# Editing a nanobody against the quinol monooxygenase YgiN

Our target is the quinol monooxygenase YgiN from Roseobacteraceae, or possibly one domain of it: MYKFIITIDCQPGTRDRILAQAPEAQAATRAEPGCIAYDFYTCTDNPDRLVFVESWKDEAAHAFHMRQAHTQRFIAHHEQFHDRLTFETINVAST

Our starting binder is a nanobody, numbered sequentially along its chain: EVQLVESGGGLVQPGGSLRLSCAASGSISSIYWMAWYRQAPGKGRELVAGINYFGDTIYADSVKGRFTISRDNAKNTLYLQMNSLRPEDTAVYYCAFMAPDPEDREYHGYWGQGTLVTVSS

This is the structural model for those sequences.
Amino acid sequence: MYKFIITIDCQPGTRDRILAQAPEAQAATRAEPGCIAYDFYTCTDNPDRLVFVESWKDEAAHAFHMRQAHTQRFIAHHEQFHDRLTFETINVAST
Amino acid sequence: EVQLVESGGGLVQPGGSLRLSCAASGSISSIYWMAWYRQAPGKGRELVAGINYFGDTIYADSVKGRFTISRDNAKNTLYLQMNSLRPEDTAVYYCAFMAPDPEDREYHGYWGQGTLVTVSS
């Protein structure tokens, strides 16, 4: 299983513009082969922080996701509104 | 620190062509995402074209078949070839890169200052 967390620190007042696309992004991504979970979360005390938690069958399933047009369109949407994006792999140390 | 500089904008007649360039200063080993955006007066900023780490491209429907995004990884330079230009393509064009910070696998968005493209007779 290939799992990671993406944290976006949004420009002030822009988190909801990213979240407006979340239902479409989740629906398209969850329909992909090898997608186990694709969930968005908000920080309770930071209105400008958005977190994605993603779970994939393997690295190949994630690579397939990154090549989809809907993924690229969603990236193009949210990169306009964030100052920082971090990427953390969770299951790298399991074996 | 990475800085992006756009060039190649200017005044052109309808049906003409321009080639935009966006050069990155600084050392970048991997660029996750590169894109051109544009903003016309009184409108929001919109994606024109993007290219990812794998070389996959996307285009706005309004520019498909007329514009071509490309990159030169050795020079960390992004290009936009704009053909068959129309008055509605008039805008400030911005390049954007998303690239890693080598210290902790953070990705940062970098934006240029913009280059004006005016399409009119």
């Amino acid at each position: 299983m290939y799992k990671f967390i993406i944290t976006i620190d949004c420009q002030p007042g822009t988190r909801d513009r990213i979240l407006a696309q979340a239902p479409e992004a989740q629906a398209a991504t969850r329909a992909e082969p090898g997608c186990i979970a694709y969930d968005f979360y908000t920080c309770t005390d930071n209105p400008d922080r958005l977190v994605f938690v993603e779970s994939w069958k393997d690295e190949a399933a994630h690579a397939f996701h990154m090549r989809q047009a809907h993924t690229q369109r969603f990236i193009a949407h949210h990169e306009q509104f964030h100052d920082r994006l971090t990427f953390e792999t969770i299951n790298v140390a399991s074996t | 620190e990475v800085q992006l500089v756009e060039s190649g904008g200017g005044l052109v007649q309808p049906g003409g062509s321009l080639r935009l360039s966006c050069a990155a200063s600084g050392s970048i080993s991997s660029i996750y995402w590169m894109a051109w955006y544009r903003q016309a007066p009184g409108k929001g900023r919109e994606l024109v074209a993007g290219i990812n780490y794998f070389g996959d491209t996307i285009y706005a429907d309004s520019v498909k078949g007329r514009f071509t995004i490309s990159r030169d990884n050795a020079k960390n330079t992004l290009y936009l070839q704009m053909n068959s230009l129309r008055p509605e393509d008039t805008a400030v064009y911005y390049c954007a890169f998303m690239a890693p910070d080598p210290e902790d696998r953070e990705y940062h968005g970098y934006w240029g200052q913009g280059t004006l493209v005016t399409v009119s007779s």

Let's look at the site. The target offers a helical stretch, from around Met66 to Gln80, followed by a strand carrying Arg84 and Leu85. The binder's CDR1, CDR2 and framework lie against the helical part, while CDR3 runs along the strand.

Every structure and outcome here is a computer prediction of binding, with nothing measured. We compare each variant with the reference, meaning the best design so far.

## p.Asp56Thr

This CDR2 edit is predicted to destabilize the complex severely. The binder's Asp56 forms a salt bridge with the target's Arg67, whereas the threonine variant finds no reliable pose. Losing the negative charge is the likely cause.

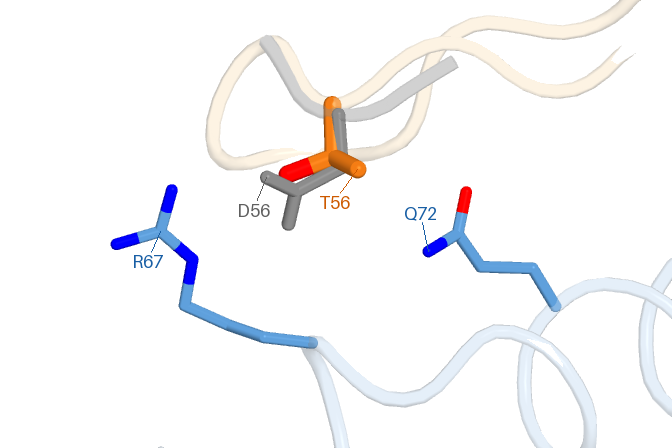
Here p.Asp56Thr is laid onto the earlier pose near Arg67 and Gln72, with the old side chain gray, the new one orange and target residues blue. The close-ups each come from a single predicted structure, whose polar contacts are dashed; the description keeps to bonds found in a majority of the models.

## p.Arg105Tyr

Predicted stability hardly moves with this CDR3 edit. The arginine only grazes the target's Thr86 and Phe87, and tyrosine makes no lasting contact, so little seems to be at stake. We keep the reference.

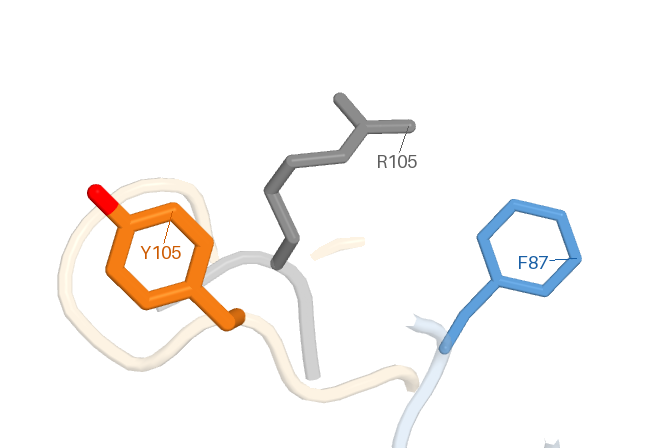
We see p.Arg105Tyr beside the target's Phe87.

## p.Phe54Tyr

Adding a hydroxyl in CDR2 is predicted to stabilize the complex, and this becomes our reference. Both rings lie against the target's Arg67. Elsewhere, the binder's Gly109 gains a backbone hydrogen bond with the target's Asp83, while the binder's Trp33 stops packing against Glu79. Tyrosine may suit these polar surroundings, though we see no hydrogen bond from its hydroxyl.

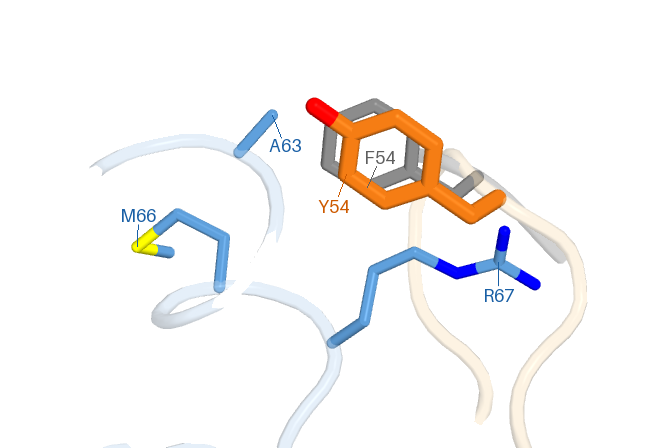
The p.Phe54Tyr edit appears with the target's Ala63, Met66 and Arg67.

## p.His108Tyr

This variant is predicted to leave stability about where it was. In CDR3, histidine brushes the target's Asp83 and Arg84, and tyrosine settles against Arg84. Notice that closer contact need not bring a gain. The reference stands.

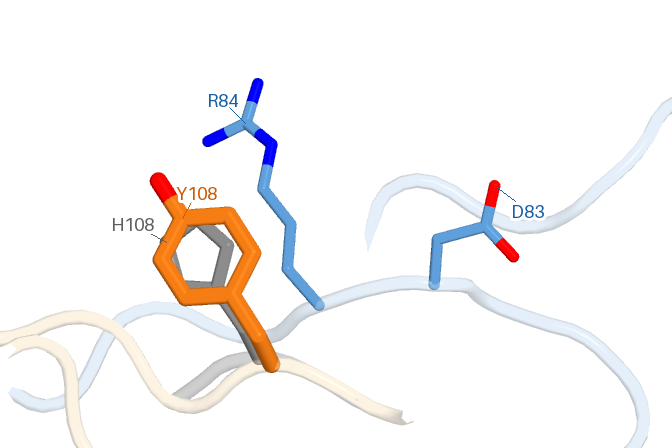
Around p.His108Tyr are the target's Asp83 and Arg84.

## p.Tyr54Leu + p.Asp56Glu

Together, these CDR2 edits are predicted to destabilize the complex, so we drop them. Leucine packs against the target's Met66 in place of Arg67, and the longer glutamate keeps the salt bridge to Arg67. The backbone bond from the binder's Gly109 to Asp83 also disappears. Keeping the charge is apparently not enough here, but we cannot divide the blame.

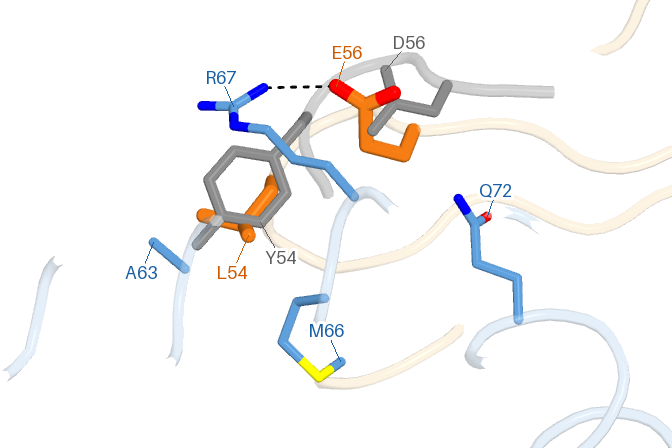
This view shows p.Tyr54Leu + p.Asp56Glu with the target's Ala63, Met66, Arg67 and Gln72.

## p.Tyr107Glu

The prediction is a sharp destabilization. Yet glutamate, like tyrosine, bonds backbone to backbone with the target's Leu85 and touches Leu85 and Phe87. So what changes? We have put a charge against two hydrophobic side chains, which plausibly costs more than an aromatic ring does. The binder's Gly109 also loses its bond to Asp83.

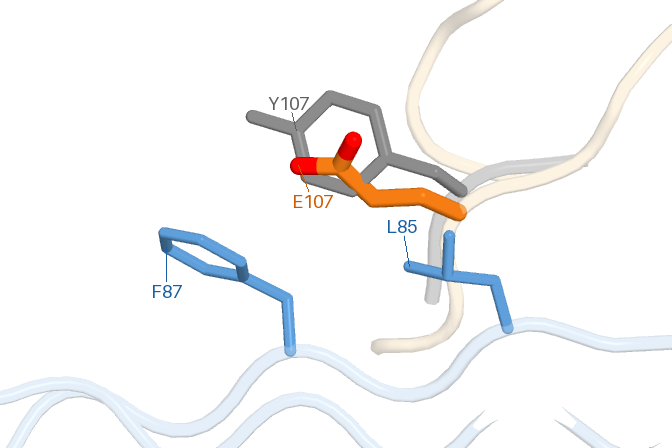
Next to p.Tyr107Glu lie the target's Leu85 and Phe87.

## p.Thr57Gly

Removing this CDR2 side chain is predicted to destabilize the complex. Both residues scarcely reach the target's Gln72, and the binder even gains contacts elsewhere, so contacts don't explain the loss. Perhaps glycine loosens the loop.

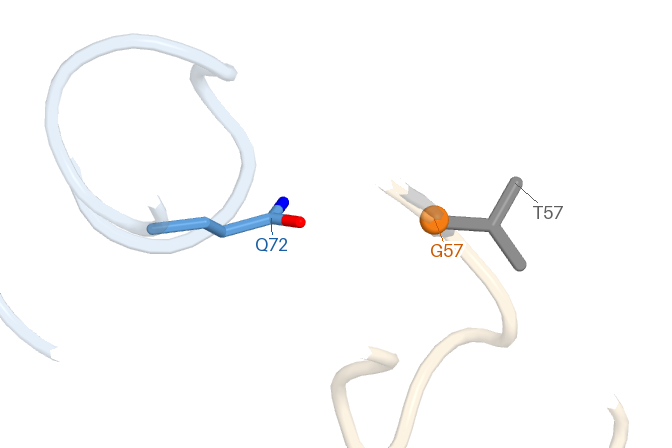
The p.Thr57Gly edit is drawn with the target's Gln72.

## p.Asn52Asp

Here we get a large predicted destabilization. In CDR2, Asn52 hydrogen-bonds to the backbone of the target's Met66 and rests against Gln72. With aspartate, no dependable pose emerges. It has nearly the same shape but cannot donate a side-chain hydrogen bond, which may be what matters.

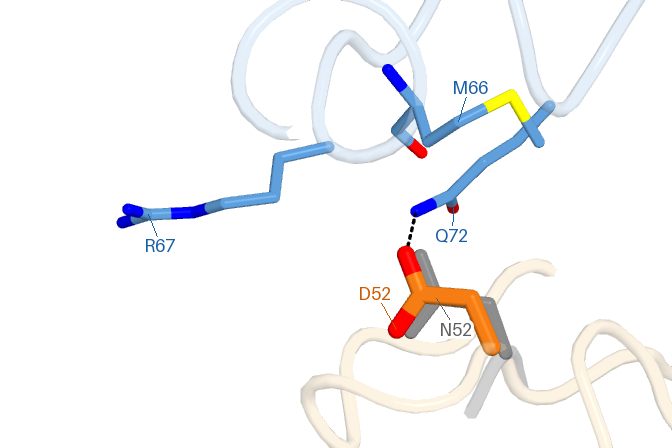
We see p.Asn52Asp with the target's Met66, Arg67 and Gln72.

## p.Asn52Leu

Leucine at this position is also predicted to destabilize the complex heavily, and the pose is again uncertain. A charged and a nonpolar replacement now agree, suggesting that this spot near the target's backbone favors a neutral, polar amide.

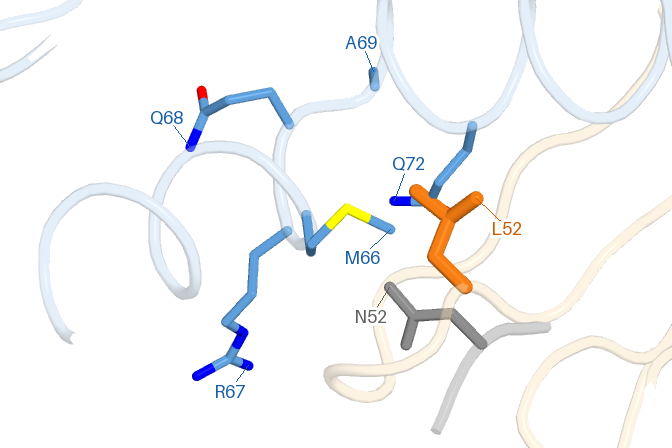
Laid onto the earlier pose, p.Asn52Leu appears with the target's Met66, Arg67, Gln68, Ala69 and Gln72.

## p.Asp56Thr + p.Gly109Arg

This pair is predicted to destabilize the complex drastically. It alters both the residue bridging to the target's Arg67 and the one bonded to Asp83, leaving no trustworthy pose. Since p.Asp56Thr did as much alone, we learn little about arginine at 109.

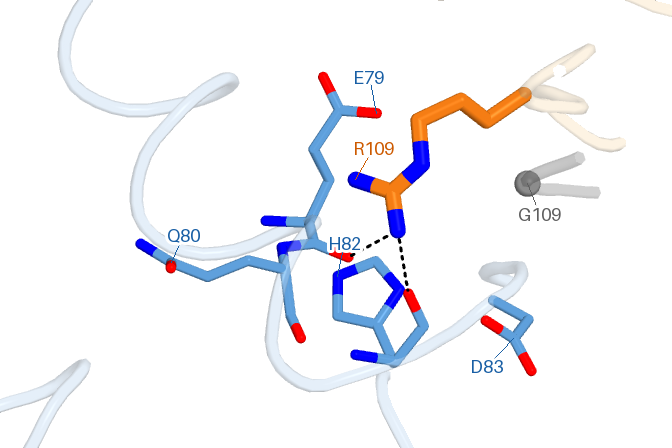
The p.Gly109Arg edit is shown with the target's Glu79, Gln80, His82 and Asp83.

## p.Ser30Gly + p.His108Tyr

No real shift in stability is predicted. Position 30, in CDR1, has no persistent target contact as either serine or glycine, and Tyr108 again leans on the target's Arg84. We carry neither edit forward.

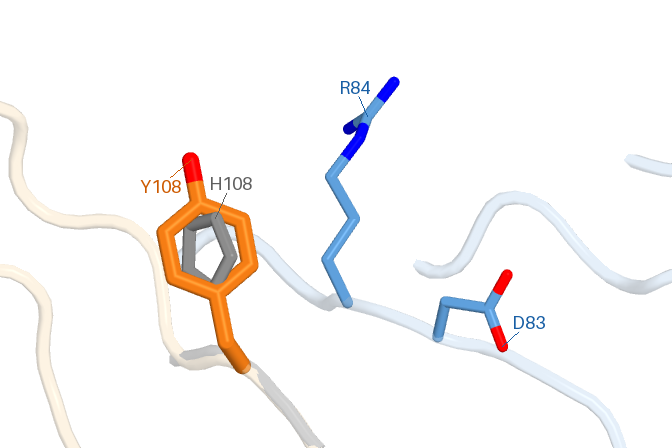
Here is p.His108Tyr with the target's Asp83 and Arg84.

## p.Trp33Leu + p.Arg105Asn

These edits are predicted to stabilize the complex, and both enter the reference. In CDR1, leucine keeps tryptophan's packing against the target's Ile75 and Ala76, but gives up the Gln72 contact and the hydrogen bond to Glu79. Position 105 stays at the fringe.

The neighbors adjust too. The binder's Tyr32 bonds to the target's Met66 backbone, its Arg45 bonds to Gln80, and its Tyr37 trades Glu79 for packing on Ala76, while its Tyr107 leaves Phe87. A smaller residue at 33 may let the helix seat differently, but neither edit is tested alone.

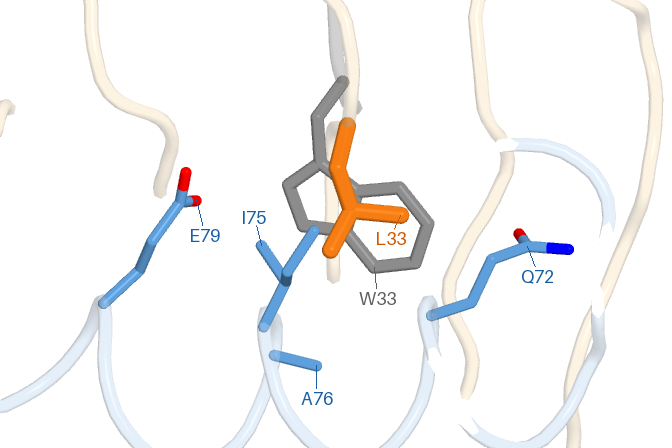
Surrounding p.Trp33Leu are the target's Gln72, Ile75, Ala76 and Glu79.

## p.Asp56Gly + p.Tyr59Leu

A steep loss of stability is predicted for this CDR2 pair. Glycine removes the charge facing the target's Arg67, leucine replaces a ring that only skims Arg73, and no convincing pose remains. The earlier results make position 56 our main suspect, though leucine may contribute.

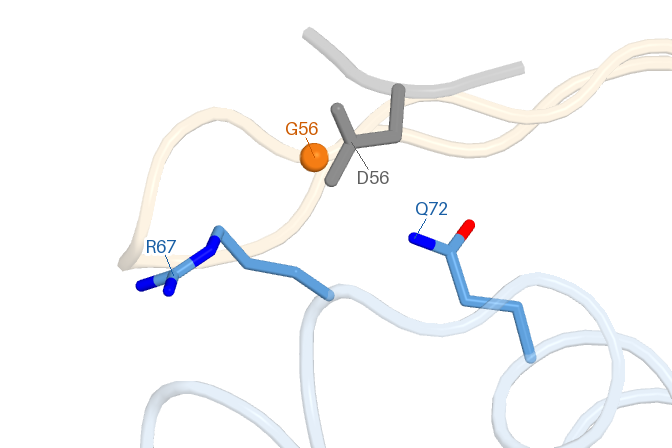
The p.Asp56Gly edit appears with the target's Arg67 and Gln72.

## p.Tyr59Phe

This edit is predicted to be essentially neutral. Where tyrosine has a glancing contact with the target's Arg73, phenylalanine bonds to it through its own backbone. The hydroxyl seems dispensable, but we keep the reference.

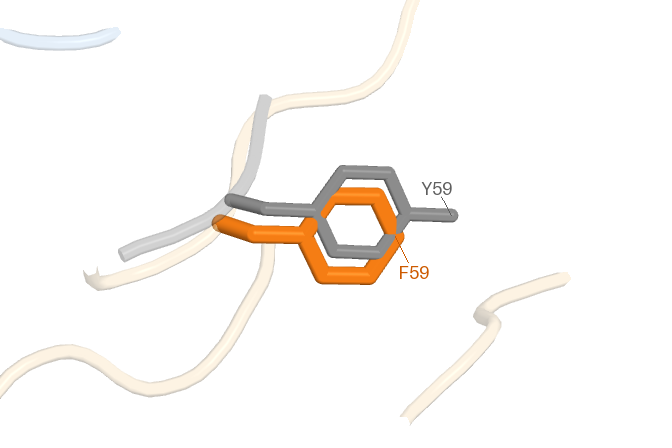
For p.Tyr59Phe, no target residue is close enough to draw.

## p.Gly109Thr

Threonine here in CDR3 is predicted to stabilize the complex, giving us a new reference. By now Gly109 makes only faint contact with the target's Asp83. Threonine packs against Glu79 and hydrogen-bonds to its backbone, so a small polar side chain seems to fit the helix end. The binder's Leu33 also reaches Gln72, its Tyr54 reaches Met66, and its Tyr37 regains the bond to Glu79.

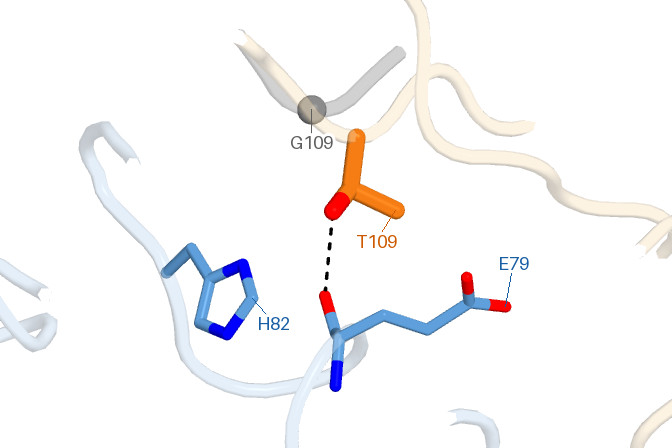
We see p.Gly109Thr with the target's Glu79 and His82.

## p.Tyr53Gly + p.Pro100Arg

The complex is predicted to be destabilized by this pair, so the reference holds. Neither position keeps steady contact with the target, before or after. Still, the binder's Tyr32 loses its bond to Met66, and its Leu33 and Tyr37 lose some packing on the helix. Adding glycine or removing proline could relax the loops, but we cannot say which matters.

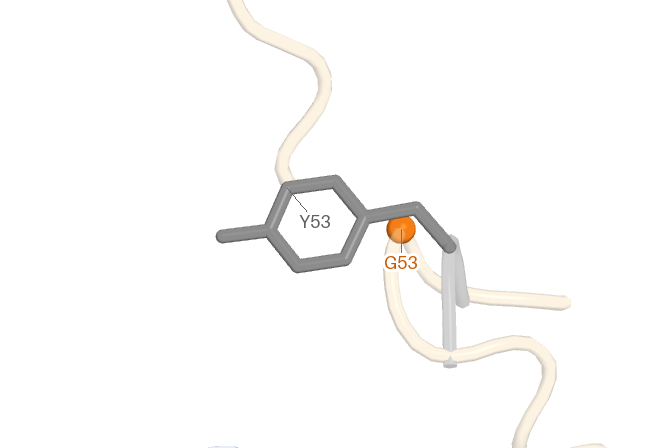
The p.Tyr53Gly edit is shown with no target residue near enough to include.

## p.Met98Leu

This conservative CDR3 swap is predicted to destabilize the complex strongly. Methionine nestles against the target's His82 and Leu85, whereas leucine only grazes Ile75, Glu79 and His82. The shorter, branched side chain probably cannot reach as far. The binder's His108 also slips off Arg84.

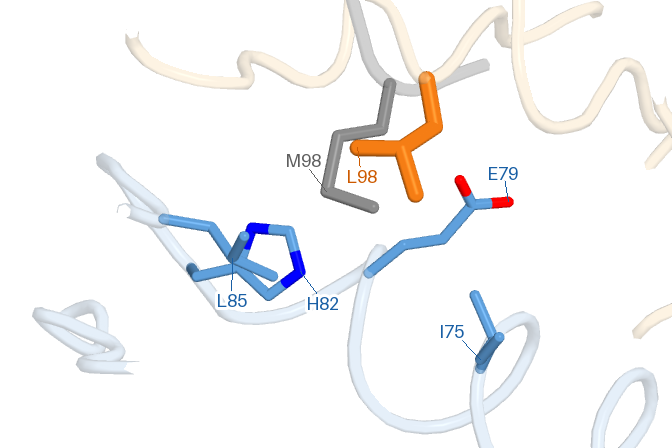
Around p.Met98Leu are the target's Ile75, Glu79, His82 and Leu85.

## p.Ser30Gly

On this reference, the edit is predicted to destabilize the complex substantially. Position 30 still has no lasting target contact, but the binder's Leu33, Tyr37 and Tyr54 lose packing on Gln72, Ala76 and Met66, respectively. Remember that this edit was tolerated earlier alongside p.His108Tyr. Its effect seems to depend on the surrounding sequence, for reasons the contacts leave unclear.

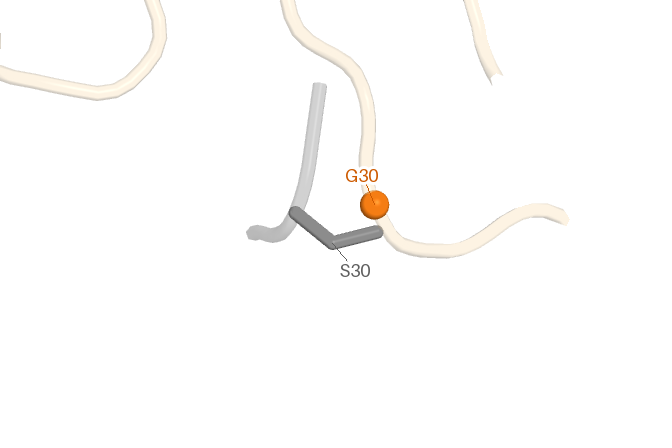
For p.Ser30Gly, no target residue lies within drawing distance.

## p.Tyr54Phe + p.Thr109Leu

The predicted result is a major destabilization. Phenylalanine keeps the target's Arg67 but loses Met66. Leucine still packs against Glu79 and gains a backbone bond with Asp83, but loses the hydrogen bond to Glu79. The binder's Tyr32 and Leu33 shed helix contacts as well. Both edits remove a hydroxyl from a position that had improved, so either could be responsible.

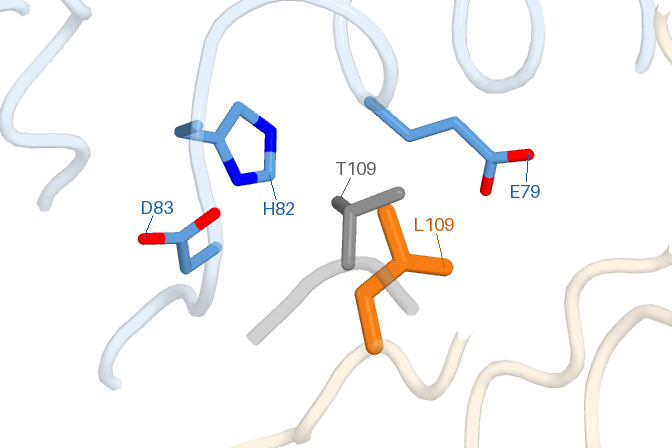
The p.Thr109Leu edit appears with the target's Glu79, His82 and Asp83.

## The resulting design

Our best design carries p.Trp33Leu + p.Phe54Tyr + p.Arg105Asn + p.Gly109Thr: EVQLVESGGGLVQPGGSLRLSCAASGSISSIYLMAWYRQAPGKGRELVAGINYYGDTIYADSVKGRFTISRDNAKNTLYLQMNSLRPEDTAVYYCAFMAPDPEDNEYHTYWGQGTLVTVSS

It is predicted to form a far more stable complex than the starting nanobody, with moderate confidence in the modelled interface.

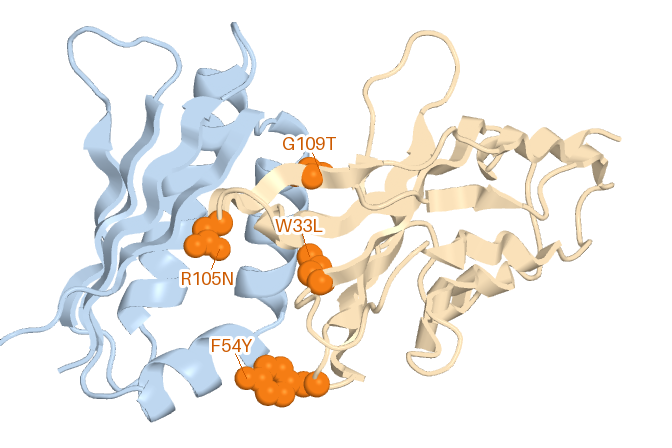
The whole final complex shows the target in pale blue, the binder in pale orange and the changed side chains as orange spheres.

## What this target wants

So what do the predictions favor? In the binder's CDR2, they favor aspartate at 56 to pair with the target's Arg67, tyrosine at 54 against Met66 and Arg67, and asparagine at 52 beside Gln72.

Along the target's helix, the binder's Tyr32, Leu33 and Ile58 supply packing, though leucine at 33 is supported only together with Asn105. The framework's Tyr37 and Arg45 supply hydrogen bonds to Glu79 and Gln80.

In CDR3, the predictions favor a long, flexible methionine at 98, an uncharged ring at 107 against the target's Leu85, and a small, polar threonine at 109 by the Glu79 backbone. Positions 59, 105 and 108 look more forgiving.

They argue against removing the charge at 56, replacing the amide at 52, shortening 98 or placing an acid at 107. Finally, be wary of new glycines in the binder's loops, since even positions with little or no target contact can affect predicted binding.